# Side-chain swaps in a nanobody against a DUF1311 domain-containing protein

A binder to this largely helical site must cover hydrophobic side chains interspersed with charged and amide groups, which are costly to bury without hydrogen-bond partners. The target is a DUF1311 domain-containing protein from Enterobacterales, and the binder is a 116-residue nanobody. All structures and effects on binding described here come from computation rather than experiment.

Target sequence: MGVWLTLLLCAPAHAASFNCGLAEQADERAICADPYLSEQDVRLATTYHRLREHLLMGGRAALQDEQEAWLRQRRQCGADRACLQQQYTVRQQALDALYRQHRQPE

Starting nanobody: QVQLVESGGGLVQPRGSLRLSCAASGFTIDINIMSWYRQAPGKEREMVSTIYGLSGITNYSDSVKGRFTISRDNAKNTVYLHMNSLKPEDTAVYYCNAATGSDTPWGQGTQVTVSS

Predicted starting complex, target first:
């Protein structure tokens, strides 16, 4: 019975929101190799997608552009774990703030 | 043409203040990630401060927290770095950077020198 639950918890050949088997960039490889960073990446991607559900067409385009810009900034960290950790922490805070704004009509 | 132009650098005494400006053209800062970096002689370029366009959230390196403030004026398409309580260790070339959906342009840099 316990083996069953363990198999469900060991799902990620790709623990991040992207395919770790195809990761070629230094930041991607570092994220995939670190379970903590991988979890933060999945959390960020989840928040991003939920935020898109609450935005109108123009807001979705702006959010997508900013997310692509953030990914370029994350790439500058290379394999530096402290840099990557700070990038995820601050970006998650920014997305959470936007989500609160758009989930509660102003 | 995408361009970032820094200004406001100069020579200042310790504990003095400066305001750096970064005027952007060819794109709007209100949906992009704007940052200040600095590079001292013999050192690697380091992040100083960042402002996220959509949320307005700001971030600072530990070495400048409480002394520096990043801000922006979207109508002027300009980002500022307000530097207070300056130290000789803040001496560096300061660069403006944008992370956009397609590019990461850099400014030419502006020199800040804090006399010792």
């Amino acid at each position: 019975m316990g083996v069953w639950l363990t198999l469900l918890l060991c799902a990620p050949a790709h623990a991040a929101s992207f395919n770790c088997g195809l990761a070629e960039q230094a930041d991607e490889r570092a994220i995939c190799a670190d379970p903590y960073l991988s979890e933060q990446d999945v959390r960020l991607a989840t928040t991003y997608h939920r935020l898109r559900e609450h935005l109108l067409m123009g807001g979705r385009a702006a959010l997508q552009d900013e997310q692509e810009a953030w990914l370029r900034q994350r790439r500058q960290c290379g394999a530096d774990r402290a840099c990557l950790q700070q990038q995820y922490t601050v970006r998650q805070q920014a997305l959470d703030a936007l989500y609160r704004q758009h989930r509660q009509p102003e | 043409q995408v361009q970032l132009v820094e200004s406001g650098g100069g020579l200042v005494q310790p504990r003095g203040s400066l305001r750096l400006s970064c005027a952007a053209s060819g794109f709007t800062i209100d949906i992009n990630i704007m940052s200040w970096y600095r590079q001292a002689p013999g050192k690697e370029r380091e992040m100083v401060s960042t402002i996220y366009g959509l949320s307005g959230i700001t971030n600072y390196s530990d070495s400048v927290k409480g002394r520096f403030t990043i801000s922006r004026d979207n109508a002027k398409n300009t980002v500022y770095l307000h530097m207070n309580s300056l130290k000789p260790e803040d001496t560096a070339v300061y660069y403006c950077n944008a992370a956009t959906g397609s590019d990461t342009p850099w400014g030419q840099g502006t020199q800040v020198t804090v006399s010792s």

Residues are numbered sequentially along each chain, without an antibody numbering scheme. Each step alters the running best, initially the starting nanobody, and is compared with it.

## Step 1: Ile33Pro

Ile33Pro is predicted to make binding much weaker. In CDR1, Ile33 rests against the target's Glu66, Ala69 and Trp70, whereas the proline variant cannot be placed reliably. Proline has less reach and restricts the backbone, either of which could disturb this fit.

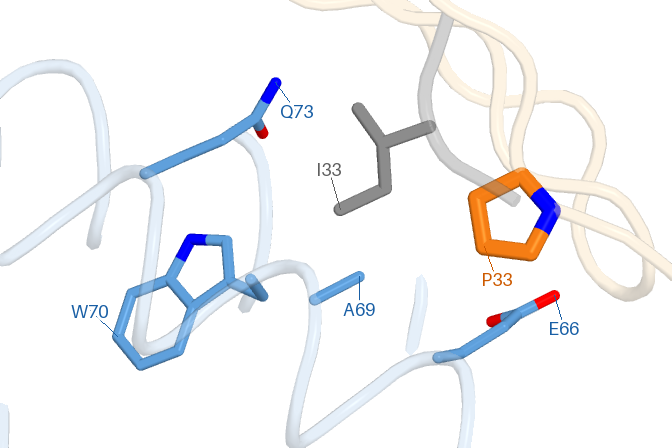
Ile33Pro beside target Glu66, Ala69, Trp70 and Gln73, with the old side chain gray, the new one orange and the target's residues blue. These views use one predicted model apiece and draw its polar contacts as dashes; the text goes by what most predictions agree on, which may be fewer bonds.

## Step 2: Gly53Asp

Gly53Asp sharply lowers the predicted affinity. The backbone of Gly53, in CDR2, hydrogen-bonds to target Glu66. With aspartate, no dependable arrangement of the complex emerges, plausibly because the swap brings two negative charges together.

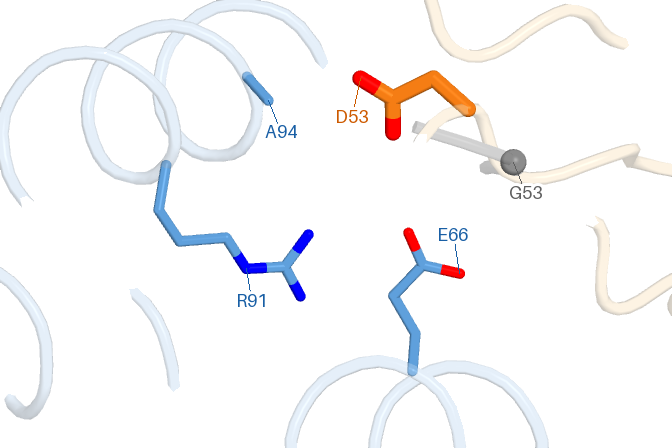
Gly53Asp with target Glu66, Arg91 and Ala94.

## Step 3: Ser35Asp

When introduced into this binder, Ser35Asp severely impairs modelled binding. Ser35 of CDR1 hydrogen-bonds to target Gln73, and its replacement leaves the binding mode uncertain. Aspartate can also accept hydrogen bonds, but it may be too large or too costly to strip of water here.

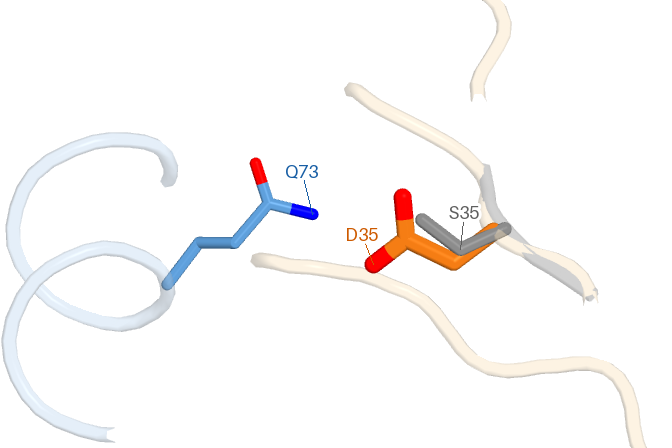
Ser35Asp, laid onto the earlier design's pose, with target Gln73.

## Step 4: Gly53Phe

Carrying Gly53Phe, the nanobody is predicted to bind far more strongly, and it becomes the running best. Phenylalanine keeps the backbone hydrogen bond to target Glu66 and adds packing against both that residue and Asp65. An uncharged ring can presumably cover their carbon atoms without the repulsion an aspartate would meet. In CDR3, Thr104 gains contact with target Gln76, while Ala99 leaves target Ala69.

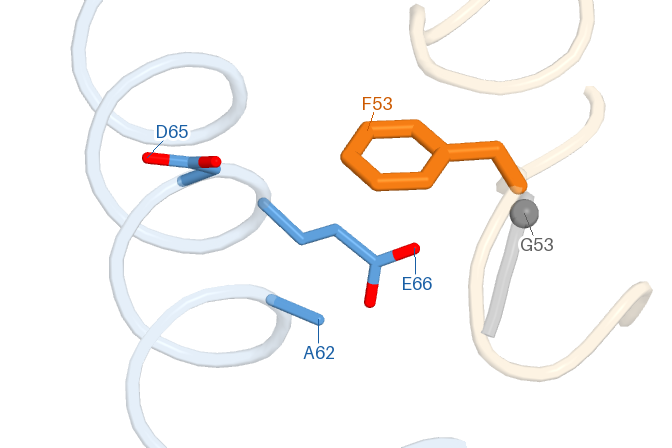
Gly53Phe with target Ala62, Asp65 and Glu66.

## Step 5: Asn97Leu

Asn97Leu makes predicted binding weaker. Asn97, in CDR3, only grazes target Gln76, while leucine settles against target Gln73. The new contact brings no net benefit, perhaps because a hydrocarbon offers no hydrogen bonds to these glutamine amides.

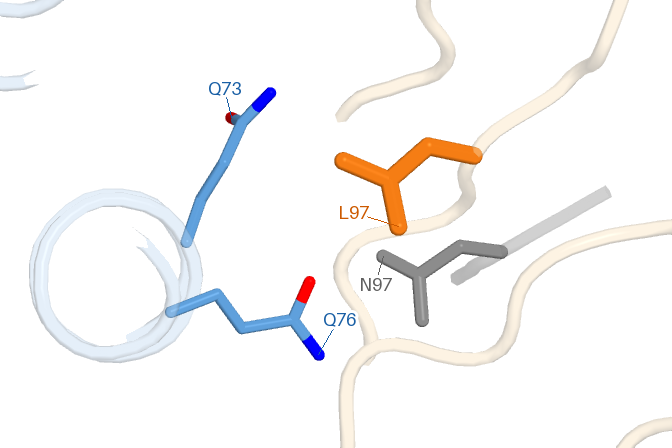
Asn97Leu with target Gln73 and Gln76.

## Step 6: Tyr52Lys

Computed affinity falls steeply with Tyr52Lys. The CDR2 tyrosine lies against the target's Glu66, Val90 and Arg91, but the lysine variant finds no convincing pose. Although lysine could pair with the glutamate, it gives up the broad ring and brings positive charge toward the arginine, which may explain the loss.

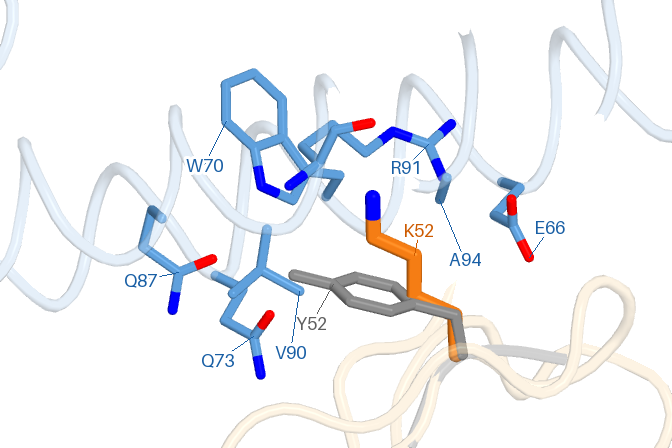
Tyr52Lys, laid onto the earlier design's pose, with target residues including Glu66, Trp70, Val90 and Arg91.

## Step 7: Phe53Pro

In this binder, Phe53Pro is expected to impair binding greatly. Phe53 packs against target Asp65 and Glu66 and hydrogen-bonds to the latter through its backbone; with proline, the complex is poorly defined. Proline lacks both the aromatic surface and a backbone NH, and probably forces the loop into a less suitable shape.

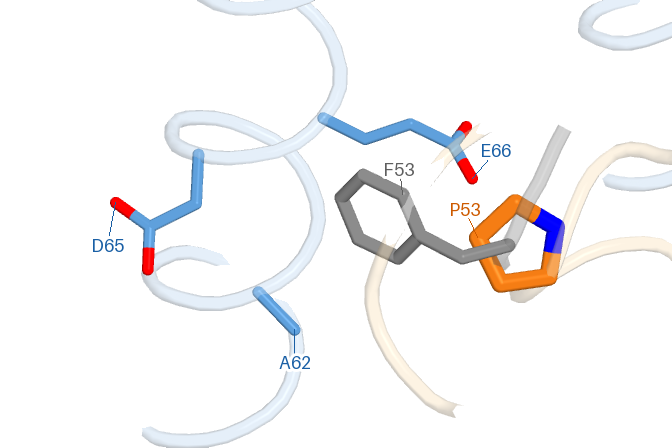
Phe53Pro with target Ala62, Asp65 and Glu66.

## Step 8: Ile33Leu

With Ile33Leu, the nanobody is modelled as a much weaker binder than the running best. Both isomers touch target Ala69 and Trp70. Elsewhere, binder Ala99 regains target Ala69 and binder Thr104 loses target Gln76. These small changes do not explain so large a penalty, though isoleucine's branching close to the backbone may matter.

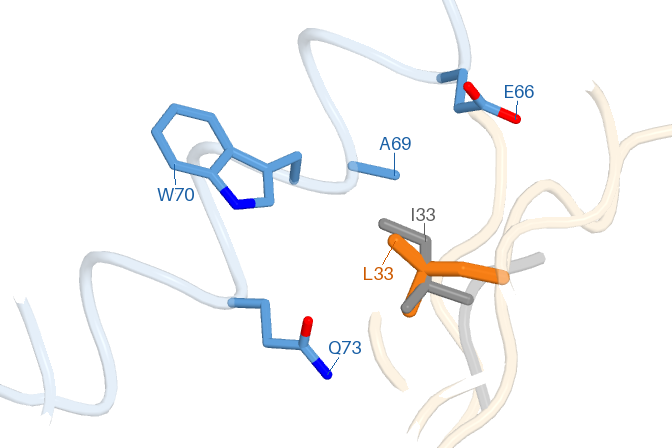
Ile33Leu with target Glu66, Ala69, Trp70 and Gln73.

## Step 9: Asn59Asp

Asn59Asp is computed to make binding far weaker. Asn59 of CDR2 sits against target Val90, and the variant has no trustworthy placement. Since the two side chains are nearly the same shape, the likely cause is the charge beside a hydrophobic residue, or the loss of the amide's hydrogen-bond donor.

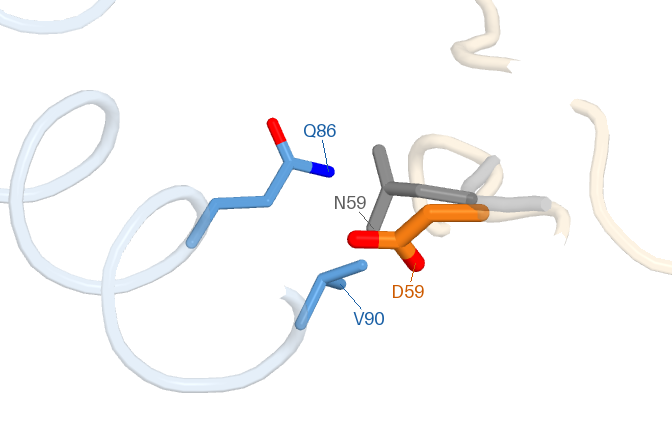
Asn59Asp, laid onto the earlier design's pose, with target Gln86 and Val90.

## Step 10: Ile33Tyr

Ile33Tyr greatly weakens the predicted affinity. Where isoleucine fits against target Ala69 and Trp70, tyrosine yields no reliable complex. The ring may be too bulky, and together with proline and leucine it suggests that this position needs a particular shape as well as hydrophobicity.

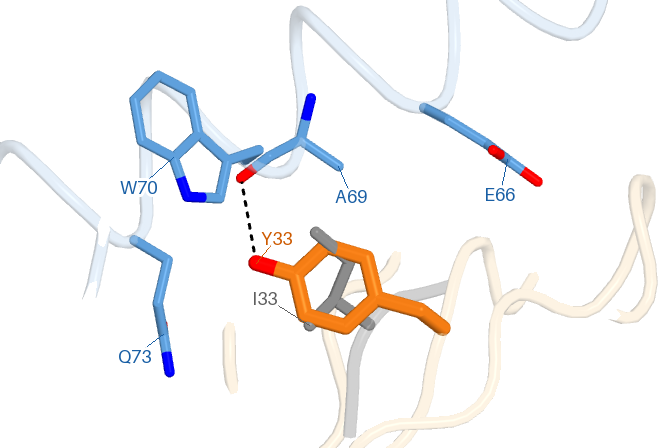
Ile33Tyr with target Glu66, Ala69, Trp70 and Gln73.

## Step 11: Thr104His

When introduced into the running best, Thr104His has essentially no effect on predicted binding and is not carried forward. Thr104 touches target Arg72 and Gln76, whereas histidine makes no lasting contact. Binder Gly101 loses its backbone hydrogen bond to Arg72, but binder Ala99 forms one and packs against target Arg72 and Gln73. This rearrangement of CDR3 appears to offset the losses.

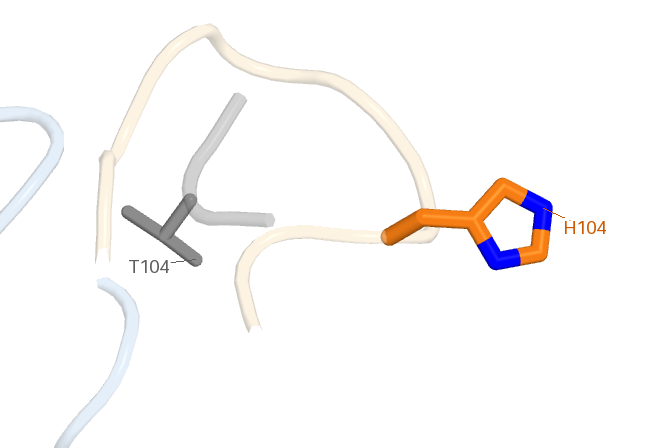
Thr104His, with the old binder laid onto the new pose and no target residue close enough to be drawn.

## Step 12: Leu54Tyr

Carrying Leu54Tyr, the nanobody is probably a stronger binder, and it becomes the running best. Leu54 in CDR2 touches the target's Ala62, Leu63 and Leu98. Tyrosine keeps the first two, adds packing on target Gly59 and Glu66, and preserves the backbone hydrogen bond to Glu66. Glycine leaves the helix surface open, which may suit a flat ring.

Nearby, binder Phe53 gives up its contacts with Glu66. Binder Asn32 now meets target Glu66 and Ala69, and binder Ile33 reaches target Gln73.

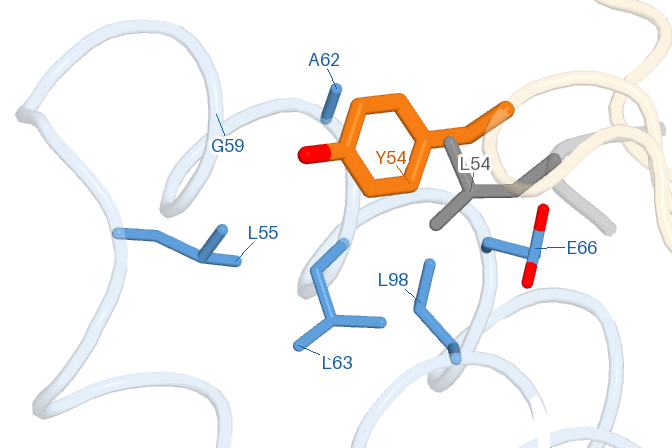
Leu54Tyr with target Leu55, Gly59, Ala62, Leu63, Glu66 and Leu98.

## Step 13: Met34Val/Gly101Val

Met34Val/Gly101Val makes predicted binding stronger, and both swaps enter the running best. Position 34 in CDR1 has no steady target contact with either side chain. In CDR3, Val101 retains glycine's backbone hydrogen bond to target Arg72 and adds packing against target Asp65. Contact with target Glu66 is gained by binder Ile33, while binder Tyr54 stops packing on it. The added surface at 101 could help, as could altered internal packing at 34, but neither swap is tested alone.

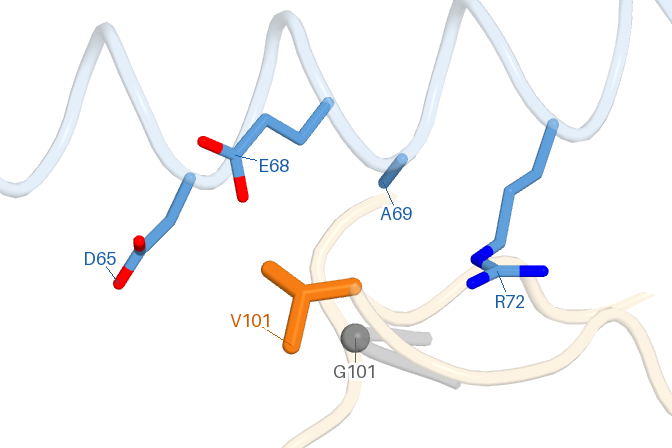
Gly101Val with target Asp65, Glu68, Ala69 and Arg72.

## Step 14: Tyr54Leu

Tyr54Leu markedly reduces the computed affinity. Leucine keeps the contacts tyrosine now makes with target Ala62, Leu63 and Leu98, and the backbone bond to target Glu66, but misses target Gly59. Binder Phe53 returns to target Asp65 and Glu66, while binder Asn32 loses both of these and target Ala69. The reversal supports the inference that tyrosine helps through its own reach and through the seating of CDR1.

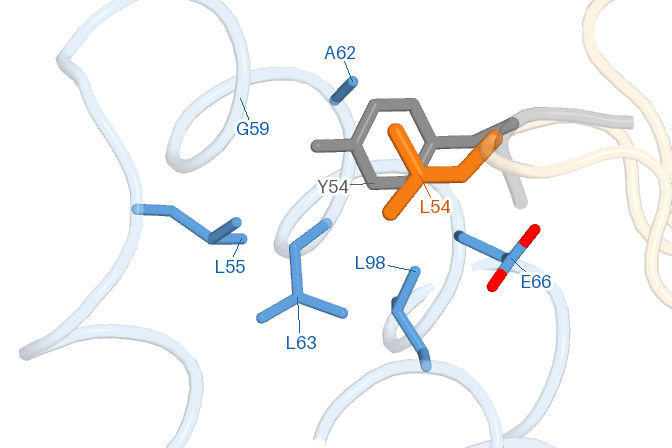
Tyr54Leu with target Leu55, Gly59, Ala62, Leu63, Glu66 and Leu98.

## Step 15: Ile57Val/Thr100Ser

Introduced together, Ile57Val/Thr100Ser severely impairs predicted binding. In CDR2, Ile57 spans target Ala94 and Ala97, but the shorter valine reaches only Ala94. In CDR3, Thr100 just brushes target Ala69 and Arg72, whereas serine forms a backbone hydrogen bond to Arg72.

Binder Tyr37 gains a hydrogen bond to target Gln73, yet binder Asn32, Ile33 and Tyr54 lose target Asp65, Gln73 and Leu98, respectively. Looser packing may outweigh the new bonds, although the effect cannot be assigned to either swap.

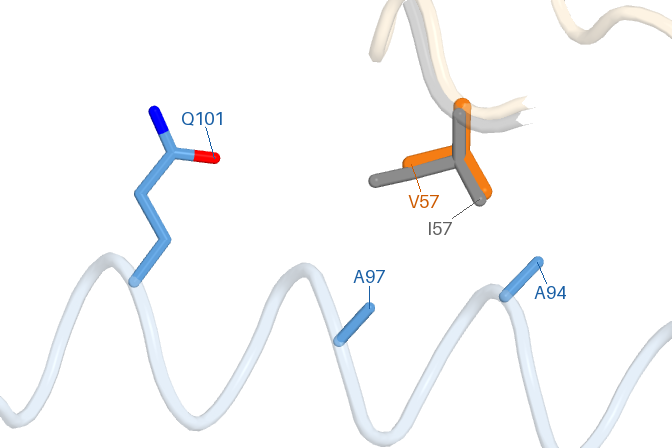
Ile57Val with target Ala94, Ala97 and Gln101.

## Step 16: Asp30Asn/Thr100Ser

With Asp30Asn/Thr100Ser, the nanobody is expected to bind far more weakly than the running best. Position 30 in CDR1 makes no persistent target contact before or after, and Ser100 only skims target Arg72. Target Gln73 loses its packing with binder Ile33 and Ala99 and its hydrogen bond with binder Asn97. Thr100Ser occurs in both this step and the previous one, so threonine may help shape CDR3, but no variant isolates its role.

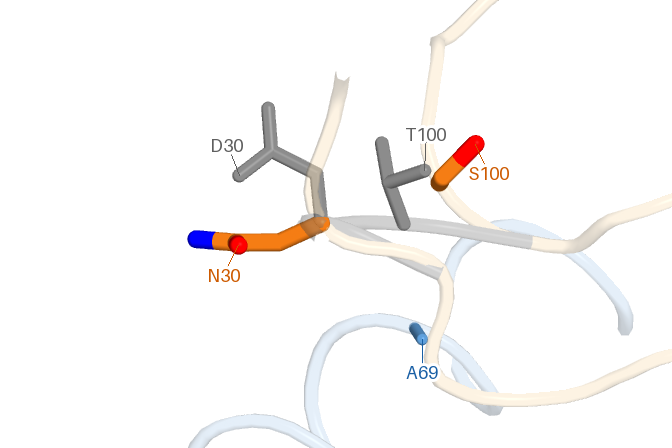
Asp30Asn/Thr100Ser with target Ala69.

## The resulting design

The overall best design comes from step 13 and carries Met34Val/Gly53Phe/Leu54Tyr/Gly101Val. It is predicted to bind far better than the starting nanobody, with a confidently modelled interface.

Final nanobody: QVQLVESGGGLVQPRGSLRLSCAASGFTIDINIVSWYRQAPGKEREMVSTIYFYSGITNYSDSVKGRFTISRDNAKNTVYLHMNSLKPEDTAVYYCNAATVSDTPWGQGTQVTVSS

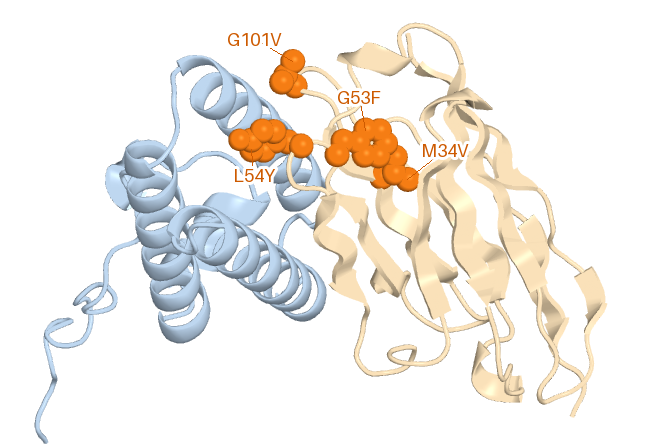
The whole final complex, with the target pale blue, the binder pale orange and the side chains that differ from the start as orange spheres.

## What the target wants from a binder

The predictions favor closely fitted, uncharged side chains on the target's helices. In the binder, these are isoleucine at 33 against target Ala69 and Trp70, tyrosine at 52 against target Glu66, Val90 and Arg91, and tyrosine at 54 reaching target Gly59. Phenylalanine is the preferred residue among those tried at 53, although its direct contacts fade once Tyr54 is present. Valine at 34 and 101 is supported only as a pair.

Small, neutral polar residues suit the target's glutamines: binder Ser35 and Asn97 hydrogen-bond to Gln73, and binder Asn59 to Gln93. The binder's backbone engages target Glu66 from CDR2 and target Arg72 from CDR3, where position 104 tolerates histidine.

The predictions disfavor aspartate at binder positions 35, 53 and 59, lysine at 52, proline at 33 or 53, leucine at 33, 54 or 97, and tyrosine at 33. On the weaker evidence of paired swaps, they also favor keeping Asp30, Ile57 and Thr100.